# Nanobody substitutions against an Amycolatopsis NlpC/P60 domain-containing protein

The target was an NlpC/P60 domain-containing protein from Amycolatopsis: MLSAVMVALFSGVAVQASAAPVDYEQVGDLAHTQYELGKPFVYGAAGPNSFDDSGLVKWCYAQFGVPLPRTATAQYTASRAIPDEQRRKGDLVFSGRSAVGIYYDNGDMVIPLPETGKVSLVTVKDTMTTRTLRR

The starting nanobody, numbered sequentially along its chain, was: QVQLQESGGGLVQPGGSLRLSCAASGRSISGYSTSWFRQAPGKEREFVATAVAGDDKTFYADSVQGRFTVSRDNAKNTVYLQMNSLKPEDTAVYYCAILVPVSRSDWITYWGQGTQVTVSS

The predicted pose of the binder on its target:
Amino acid sequence: MLSAVMVALFSGVAVQASAAPVDYEQVGDLAHTQYELGKPFVYGAAGPNSFDDSGLVKWCYAQFGVPLPRTATAQYTASRAIPDEQRRKGDLVFSGRSAVGIYYDNGDMVIPLPETGKVSLVTVKDTMTTRTLRR
Amino acid sequence: QVQLQESGGGLVQPGGSLRLSCAASGRSISGYSTSWFRQAPGKEREFVATAVAGDDKTFYADSVQGRFTVSRDNAKNTVYLQMNSLKPEDTAVYYCAILVPVSRSDWITYWGQGTQVTVSS
């Protein structure tokens, strides 16, 4: 399976695309839209019609040209830890290394959940950790 | 397999307008996210705008918000970027991209070859 990271050939230069500065708050808004639309949880799905937790993360960031690996564990490794006080809309919220959501606002994150069957908006718990893809 | 061809770039004075087109062939663009990116010499490729699959929501980089508009015409299988109030900082090669799922869990991003926009006084 090919990685979602693709290098576009143009002007005779083939380089691996690196993430340009992105308005990560819009990543959070996009995730929230999937919650508002009631998109279903489906294990293994990465959008646009249905999602699991890391699939939502990968899909939302891809819309802004930021390629991410498929699994929550790999997304954990690809991101860096930040203090909760520095958390912004669009940052990632992990429960351990195997569950991931996208931080939105007011202490809430967007995460598809099997328990609800859909993309959900839930309160971040004190046991969760914040990681970022911001440079 | 999708091929994307950008057009509409050129030289324009500050404050001017251009409309970029991205004609797709090989696949309908209906139902897929379509995006514009740009790259100035010596800089990283940066996000410009996207029209997200399935809900007609659009998102814009802060640097272009209120000046650029992404749209599409599914009957013509074409994505547009209307660029108004152009500034020298908008000078770049502009690329369109389309995200096409290849499975439930993965997709391929197809890129156009780019069109040059030069804004100079």
């Amino acid at each position: 399976m090919l990685s979602a990271v693709m290098v576009a050939l143009f002007s005779g230069v083939a380089v691996q695309a690196s993430a340009a500065p992105v308005d990560y708050e819009q990543v959070g808004d996009l995730a929230h839209t999937q919650y508002e639309l009631g998109k279903p949880f489906v294990y293994g799905a990465a959008g646009p019609n249905s999602f699991d937790d890391s699939g939502l993360v990968k899909w939302c960031y891809a819309q802004f040209g930021v390629p991410l690996p498929r699994t929550a564990t790999a997304q954990y490794t690809a991101s860096r830890a930040i203090p909760d006080e520095q958390r912004r809309k669009g940052d990632l919220v992990f429960s351990g290394r195997s569950a991931v959501g996208i931080y939105y606002d007011n202490g809430d994150m967007v995460i598809p959940l099997p328990e609800t069957g859909k993309v959900s908006l839930v309160t971040v718990k004190d046991t969760m950790t914040t990681r970022t893809l911001r440079r | 397999q999708v091929q994307l061809q950008e057009s509409g770039g050129g030289l324009v004075q500050p404050g001017g307008s251009l409309r970029l087109s991205c004609a797709a062939s090989g696949r309908s663009i209906s139902g897929y996210s379509t995006s514009w990116f740009r790259q100035a010499p010596g800089k990283e490729r940066e996000f410009v705008a996207t029209a997200v699959a399935g809900d007609d929501k659009t998102f814009y980089a802060d640097s272009v918000q209120g000046r650029f508009t992404v749209s599409r015409d599914n009957a013509k299988n074409t994505v547009y970027l209307q660029m108004n109030s152009l500034k020298p900082e908008d000078t770049a090669v502009y690329y369109c991209a389309i995200l096409v799922p290849v499975s439930r869990s993965d997709w391929i991003t197809y890129w156009g070859q780019g069109t040059q926009v030069t804004v100079s006084s």

None of these binders was made or assayed, and all structures and binding effects are computed predictions.

## CDR3 and CDR2 against the target helices

Trial 1 substituted L to F at position 99, in CDR3, and binding was expected to fall far below that of the parent, the best design so far. The leucine had rested against target A62. The variant could not be placed reliably, perhaps because the space was too tight for a rigid ring.

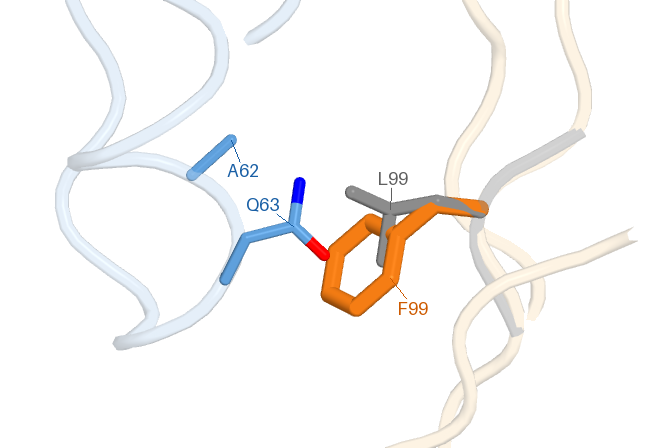
L to F at position 99, laid onto the parent's pose near target A62 and Q63, with the old side chain gray, the new one orange and target residues blue. Here and below, any dashes link polar atoms that lie close in one sampled model; the description keeps to bonds found in a majority of the models.

Trial 2, V to I at position 52 in CDR2, gave a predicted gain and became the parent. Isoleucine kept the valine's contacts with target L30 and W59 and also reached Q63. Its extra carbon probably filled this largely hydrophobic patch more completely.

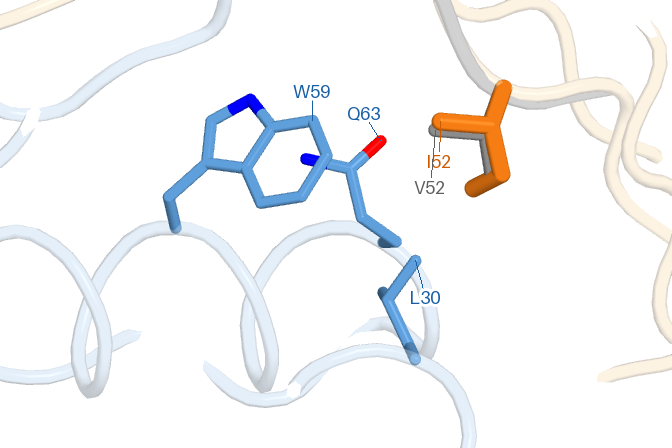
V to I at position 52, with target L30, W59 and Q63.

Trial 3 changed I to T at position 52 and, by the model's reckoning, produced a far weaker binder. No dependable complex emerged. Threonine is branched like isoleucine, but it is shorter and carries a hydroxyl, which would be costly to bury against target L30 and W59.

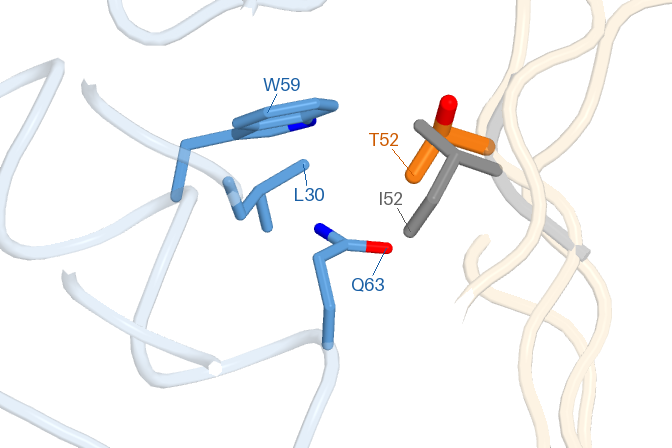
I to T at position 52, with target L30, W59 and Q63.

In trial 4, F to I at position 59 in CDR2, predicted affinity dropped steeply. The phenylalanine had lain against target Q26, L30 and F64, whereas the variant's placement was uncertain. Hydrophobicity alone appeared insufficient where a broad, flat ring had spanned these residues.

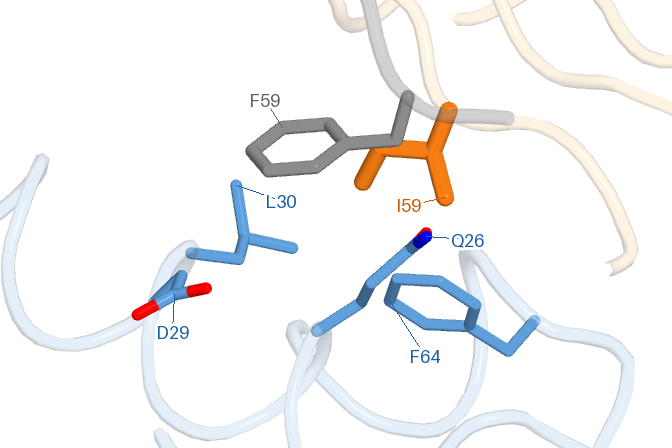
F to I at position 59, with target Q26, D29, L30 and F64.

## The binder's serines near target R70 and Q63

With S to G at position 105 in CDR3, trial 5, binding was expected to decrease. Serine had sat against target R70, but glycine only grazed G44, A46, K58 and R70. Binder R104 also lost its backbone hydrogen bond with target A46, suggesting that the more flexible glycine loosened the loop.

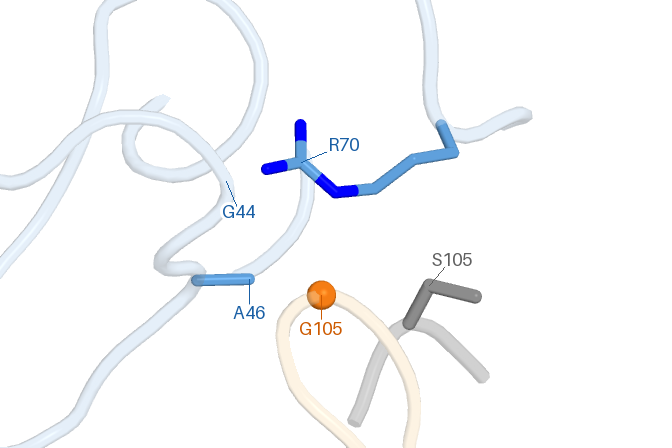
S to G at position 105, with target G44, A46 and R70.

The predicted outcome of trial 6, S to A at position 35 in CDR1, was a loss. The serine had made marginal contact with target Q63, and alanine made no consistent contact. The hydroxyl may have mattered locally, although so faint an interaction explained little.

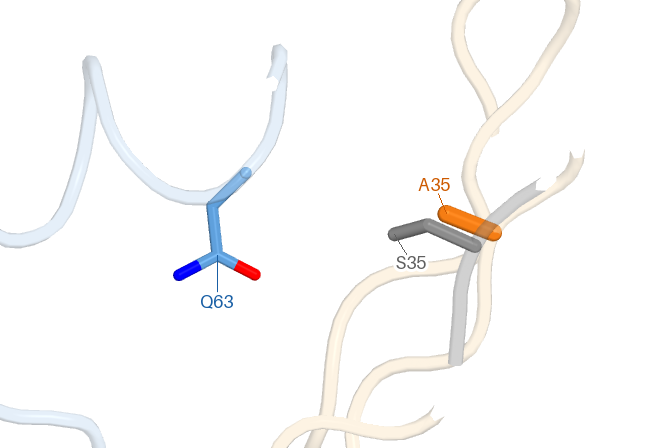
S to A at position 35, with target Q63.

Trial 7, S to H at position 105, was modelled as a weaker binder than the parent. Histidine exchanged the contact with target R70 for contact with G44, including a hydrogen bond to its backbone, while binder A53 parted from target P48. Since glycine had also done worse, the site seemed to suit a small polar side chain.

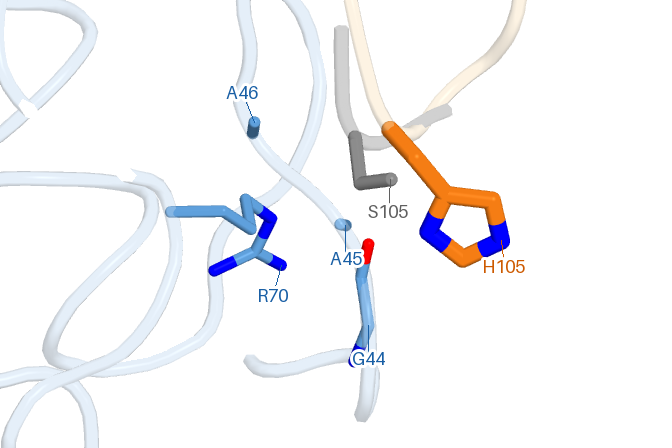
S to H at position 105, with target G44, A45, A46 and R70.

## CDR3 along target K58 to A62

Trial 8 substituted W to E at position 107 in CDR3, and predicted affinity fell sharply. Tryptophan had covered target K58, W59 and A62. Glutamate instead formed a salt bridge with K58, and in the shifted pose binder D106 did likewise while L99 met target Q63. Charge pairing apparently could not replace the buried aromatic surface.

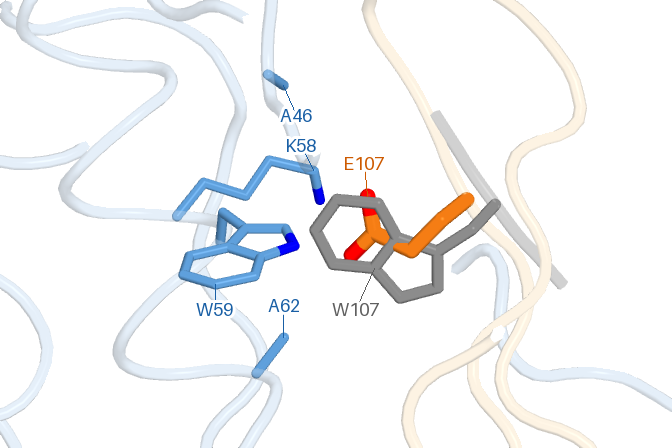
W to E at position 107, with target A46, K58, W59 and A62.

After W to F at position 107 in trial 9, binding was expected to increase, and the variant became the parent. Phenylalanine retained target K58, W59 and A62 and added A46. Binder S105 traded its packing against target R70 for a hydrogen bond through its own backbone, and bonded to the backbone of target G44. Binder D106 formed a salt bridge with target K58, while R104 lost its close contact with G44. The smaller ring probably let the loop settle more favorably.

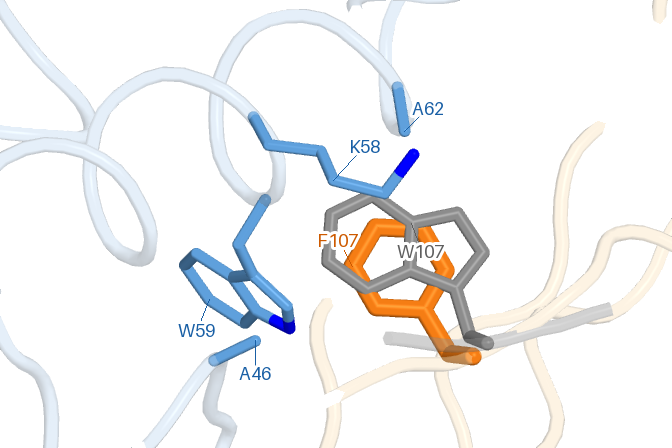
W to F at position 107, with the old binder laid onto the new pose beside target A46, K58, W59 and A62.

Trial 10, L to S at position 99, brought a large predicted loss. Where leucine had pressed against target A62, serine only brushed A62 and Q63. Binder S33 lost its hydrogen bond to target Q63, A53 left target P48, and S105 lay against target G44 without its hydrogen bond. Together with the phenylalanine result, this pointed to a need for a medium-sized aliphatic side chain.

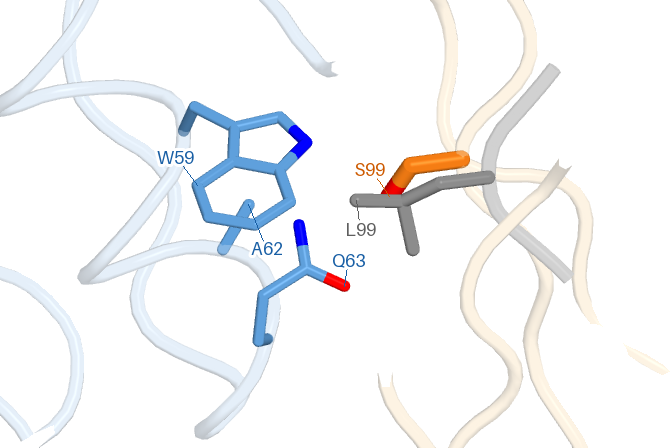
L to S at position 99, with target W59, A62 and Q63.

## Positions around the central contacts

Trial 11 changed D to F at position 55 in CDR2, giving what the model reckoned a weaker binder. Aspartate had contacted target L37, and the ring extended this to L30 and T33, but binder F59 lost a contact with target D29. The added bulk may have disturbed the seating of the neighboring ring.

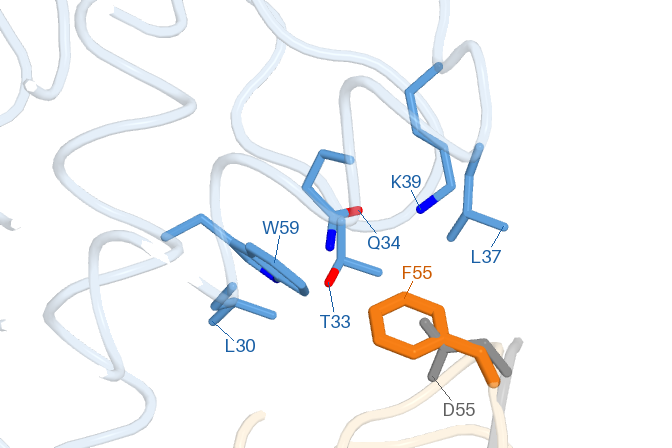
D to F at position 55, with target L30, T33, Q34, L37, K39 and W59.

In trial 12, R to K at position 104 in CDR3, predicted affinity stayed about the same, and the parent was retained. The pose shifted, but both side chains only skimmed target G44, A45 and A46. Either long, positively charged residue seemed acceptable in this loosely engaged position.

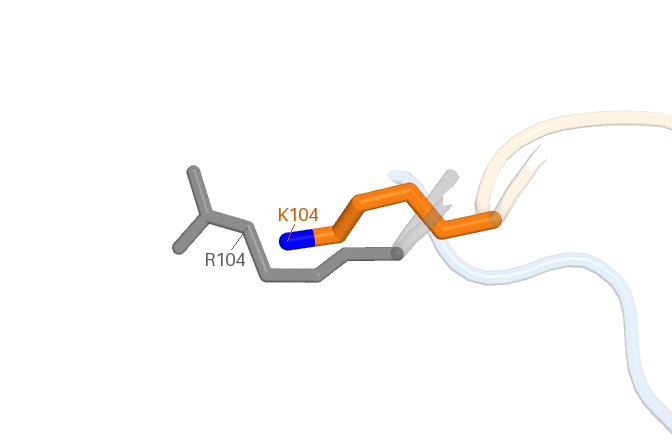
R to K at position 104, with no target residue close enough to be drawn.

With F to S at position 107, trial 13, binding was expected to decrease greatly. Phenylalanine had been seated among target A46, K58, W59 and A62, and without it no trustworthy pose was found. Like glutamate, serine presumably offered too little nonpolar surface.

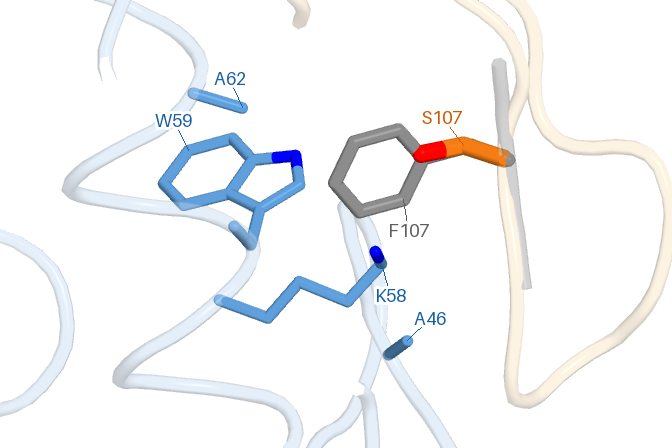
F to S at position 107, laid onto the parent's pose beside target A46, K58, W59 and A62.

The predicted outcome of trial 14, Y to D at position 32 in CDR1, was a gain, and the substitution was carried forward. Neither residue contacted the target consistently. Elsewhere, binder D106 came against target R70, and S105 exchanged its hydrogen bond to target G44 for packing. An indirect effect on CDR3 was possible, but the contacts did not explain the result.

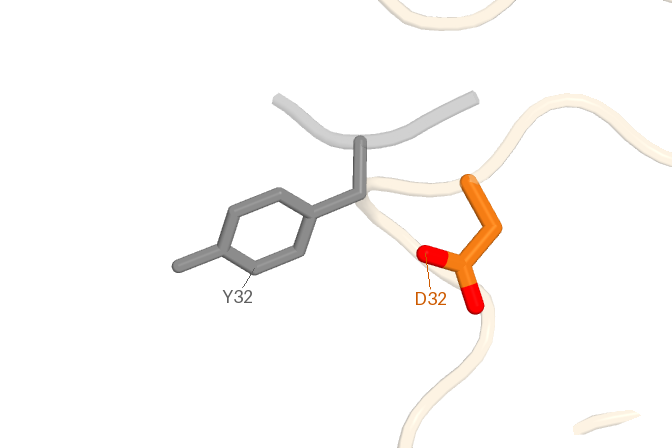
Y to D at position 32, with no target residue close enough to be drawn.

Trial 15, D to I at position 55, was modelled as a stronger binder and became the parent. Isoleucine lay against target L37, as aspartate had, and binder T50 gained contact with target Q63. An aliphatic side chain probably matched the leucine better than a carboxylate did, without the bulk of phenylalanine.

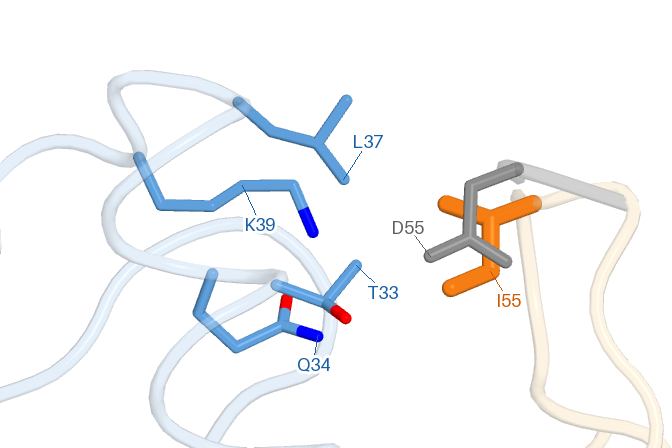
D to I at position 55, with target T33, Q34, L37 and K39.

## The residues flanking target W59

Trial 16 substituted F to W at position 107, restoring the original residue, and predicted affinity went down. Tryptophan kept target K58, W59 and A62 but not A46, and the pose shifted. Binder R104 regained contact with target A45 and its backbone hydrogen bond with A46, while S105 lost its bond to target R70. The preference for the smaller ring thus held in this altered parent.

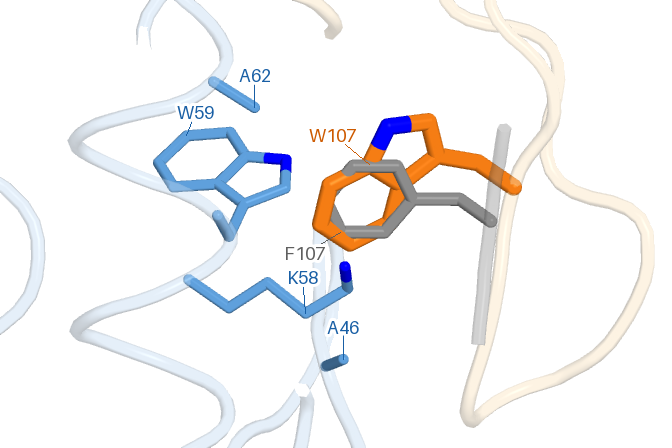
F to W at position 107, with target A46, K58, W59 and A62.

After I to L at position 52 in trial 17, binding was expected to fall far below the parent's. Leucine kept target L30 but lost W59 and Q63. Binder T50 and A53 lost their respective contacts with target Q63 and P48, although binder S35 gained a hydrogen bond to the Q63 backbone. Because leucine and isoleucine are isomers, the position of the branch probably made the difference.

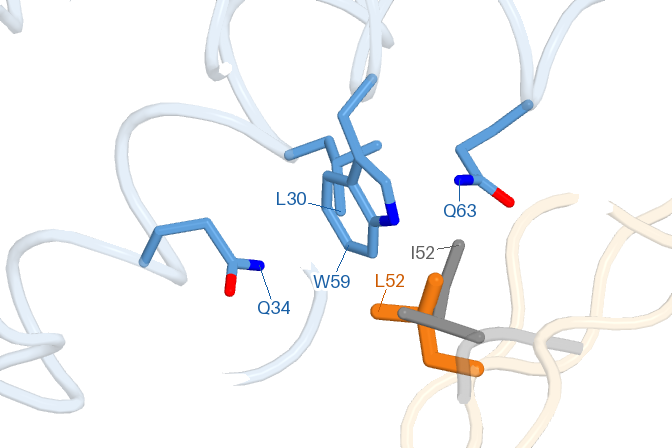
I to L at position 52, with target L30, Q34, W59 and Q63.

## What the target wants from a binder

The best design overall came from trial 15 and combined Y to D at position 32, V to I at 52, D to I at 55 and W to F at 107. Its interface was modelled with confidence, and it was predicted to bind far better than the starting nanobody.

Its sequence was: QVQLQESGGGLVQPGGSLRLSCAASGRSISGDSTSWFRQAPGKEREFVATAIAGIDKTFYADSVQGRFTVSRDNAKNTVYLQMNSLKPEDTAVYYCAILVPVSRSDFITYWGQGTQVTVSS

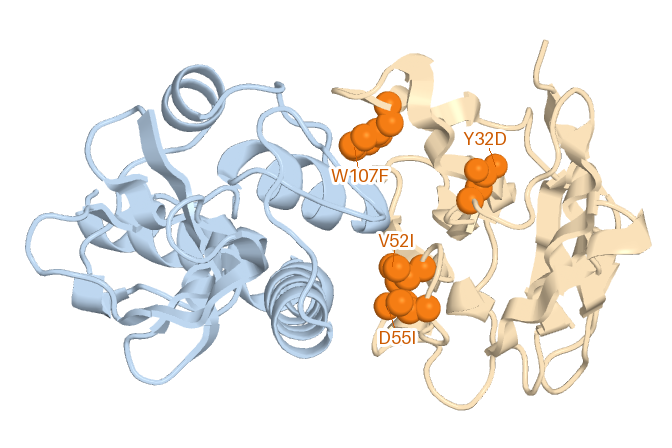
The final complex, with the target pale blue, the binder pale orange and the side chains that differ from the start as orange spheres.

The predictions favored closely fitted nonpolar side chains against the target's helices, with binder positions 52, 59, 99 and 107 carrying the interface. Position 52 called for a hydrophobic, beta-branched residue, best isoleucine, against target L30, W59 and Q63. Position 59 favored its aromatic ring over target Q26, L30 and F64, and position 99 favored leucine against target A62. Position 107 needed an aromatic residue among target A46, K58, W59 and A62, with phenylalanine preferred to tryptophan.

Around this core, the predictions favored isoleucine at binder position 55 beside target L37, serine at 35 and 105, and, for unclear reasons, aspartate at 32. Position 104 accepted arginine or lysine. Several supporting contacts were never varied, including binder F37 and F47 against target F64, the hydrogen bond from binder S33 to target Q63, and salt bridges from binder D106 and E44 to target K58 and R135, respectively.

The substitutions to avoid, on these predictions, were polar or charged residues at binder positions 52, 99 and 107, even when a salt bridge resulted. Hydrophobic residues of unsuitable shape were also disfavored, namely leucine at 52, isoleucine at 59 and phenylalanine at 55 or 99.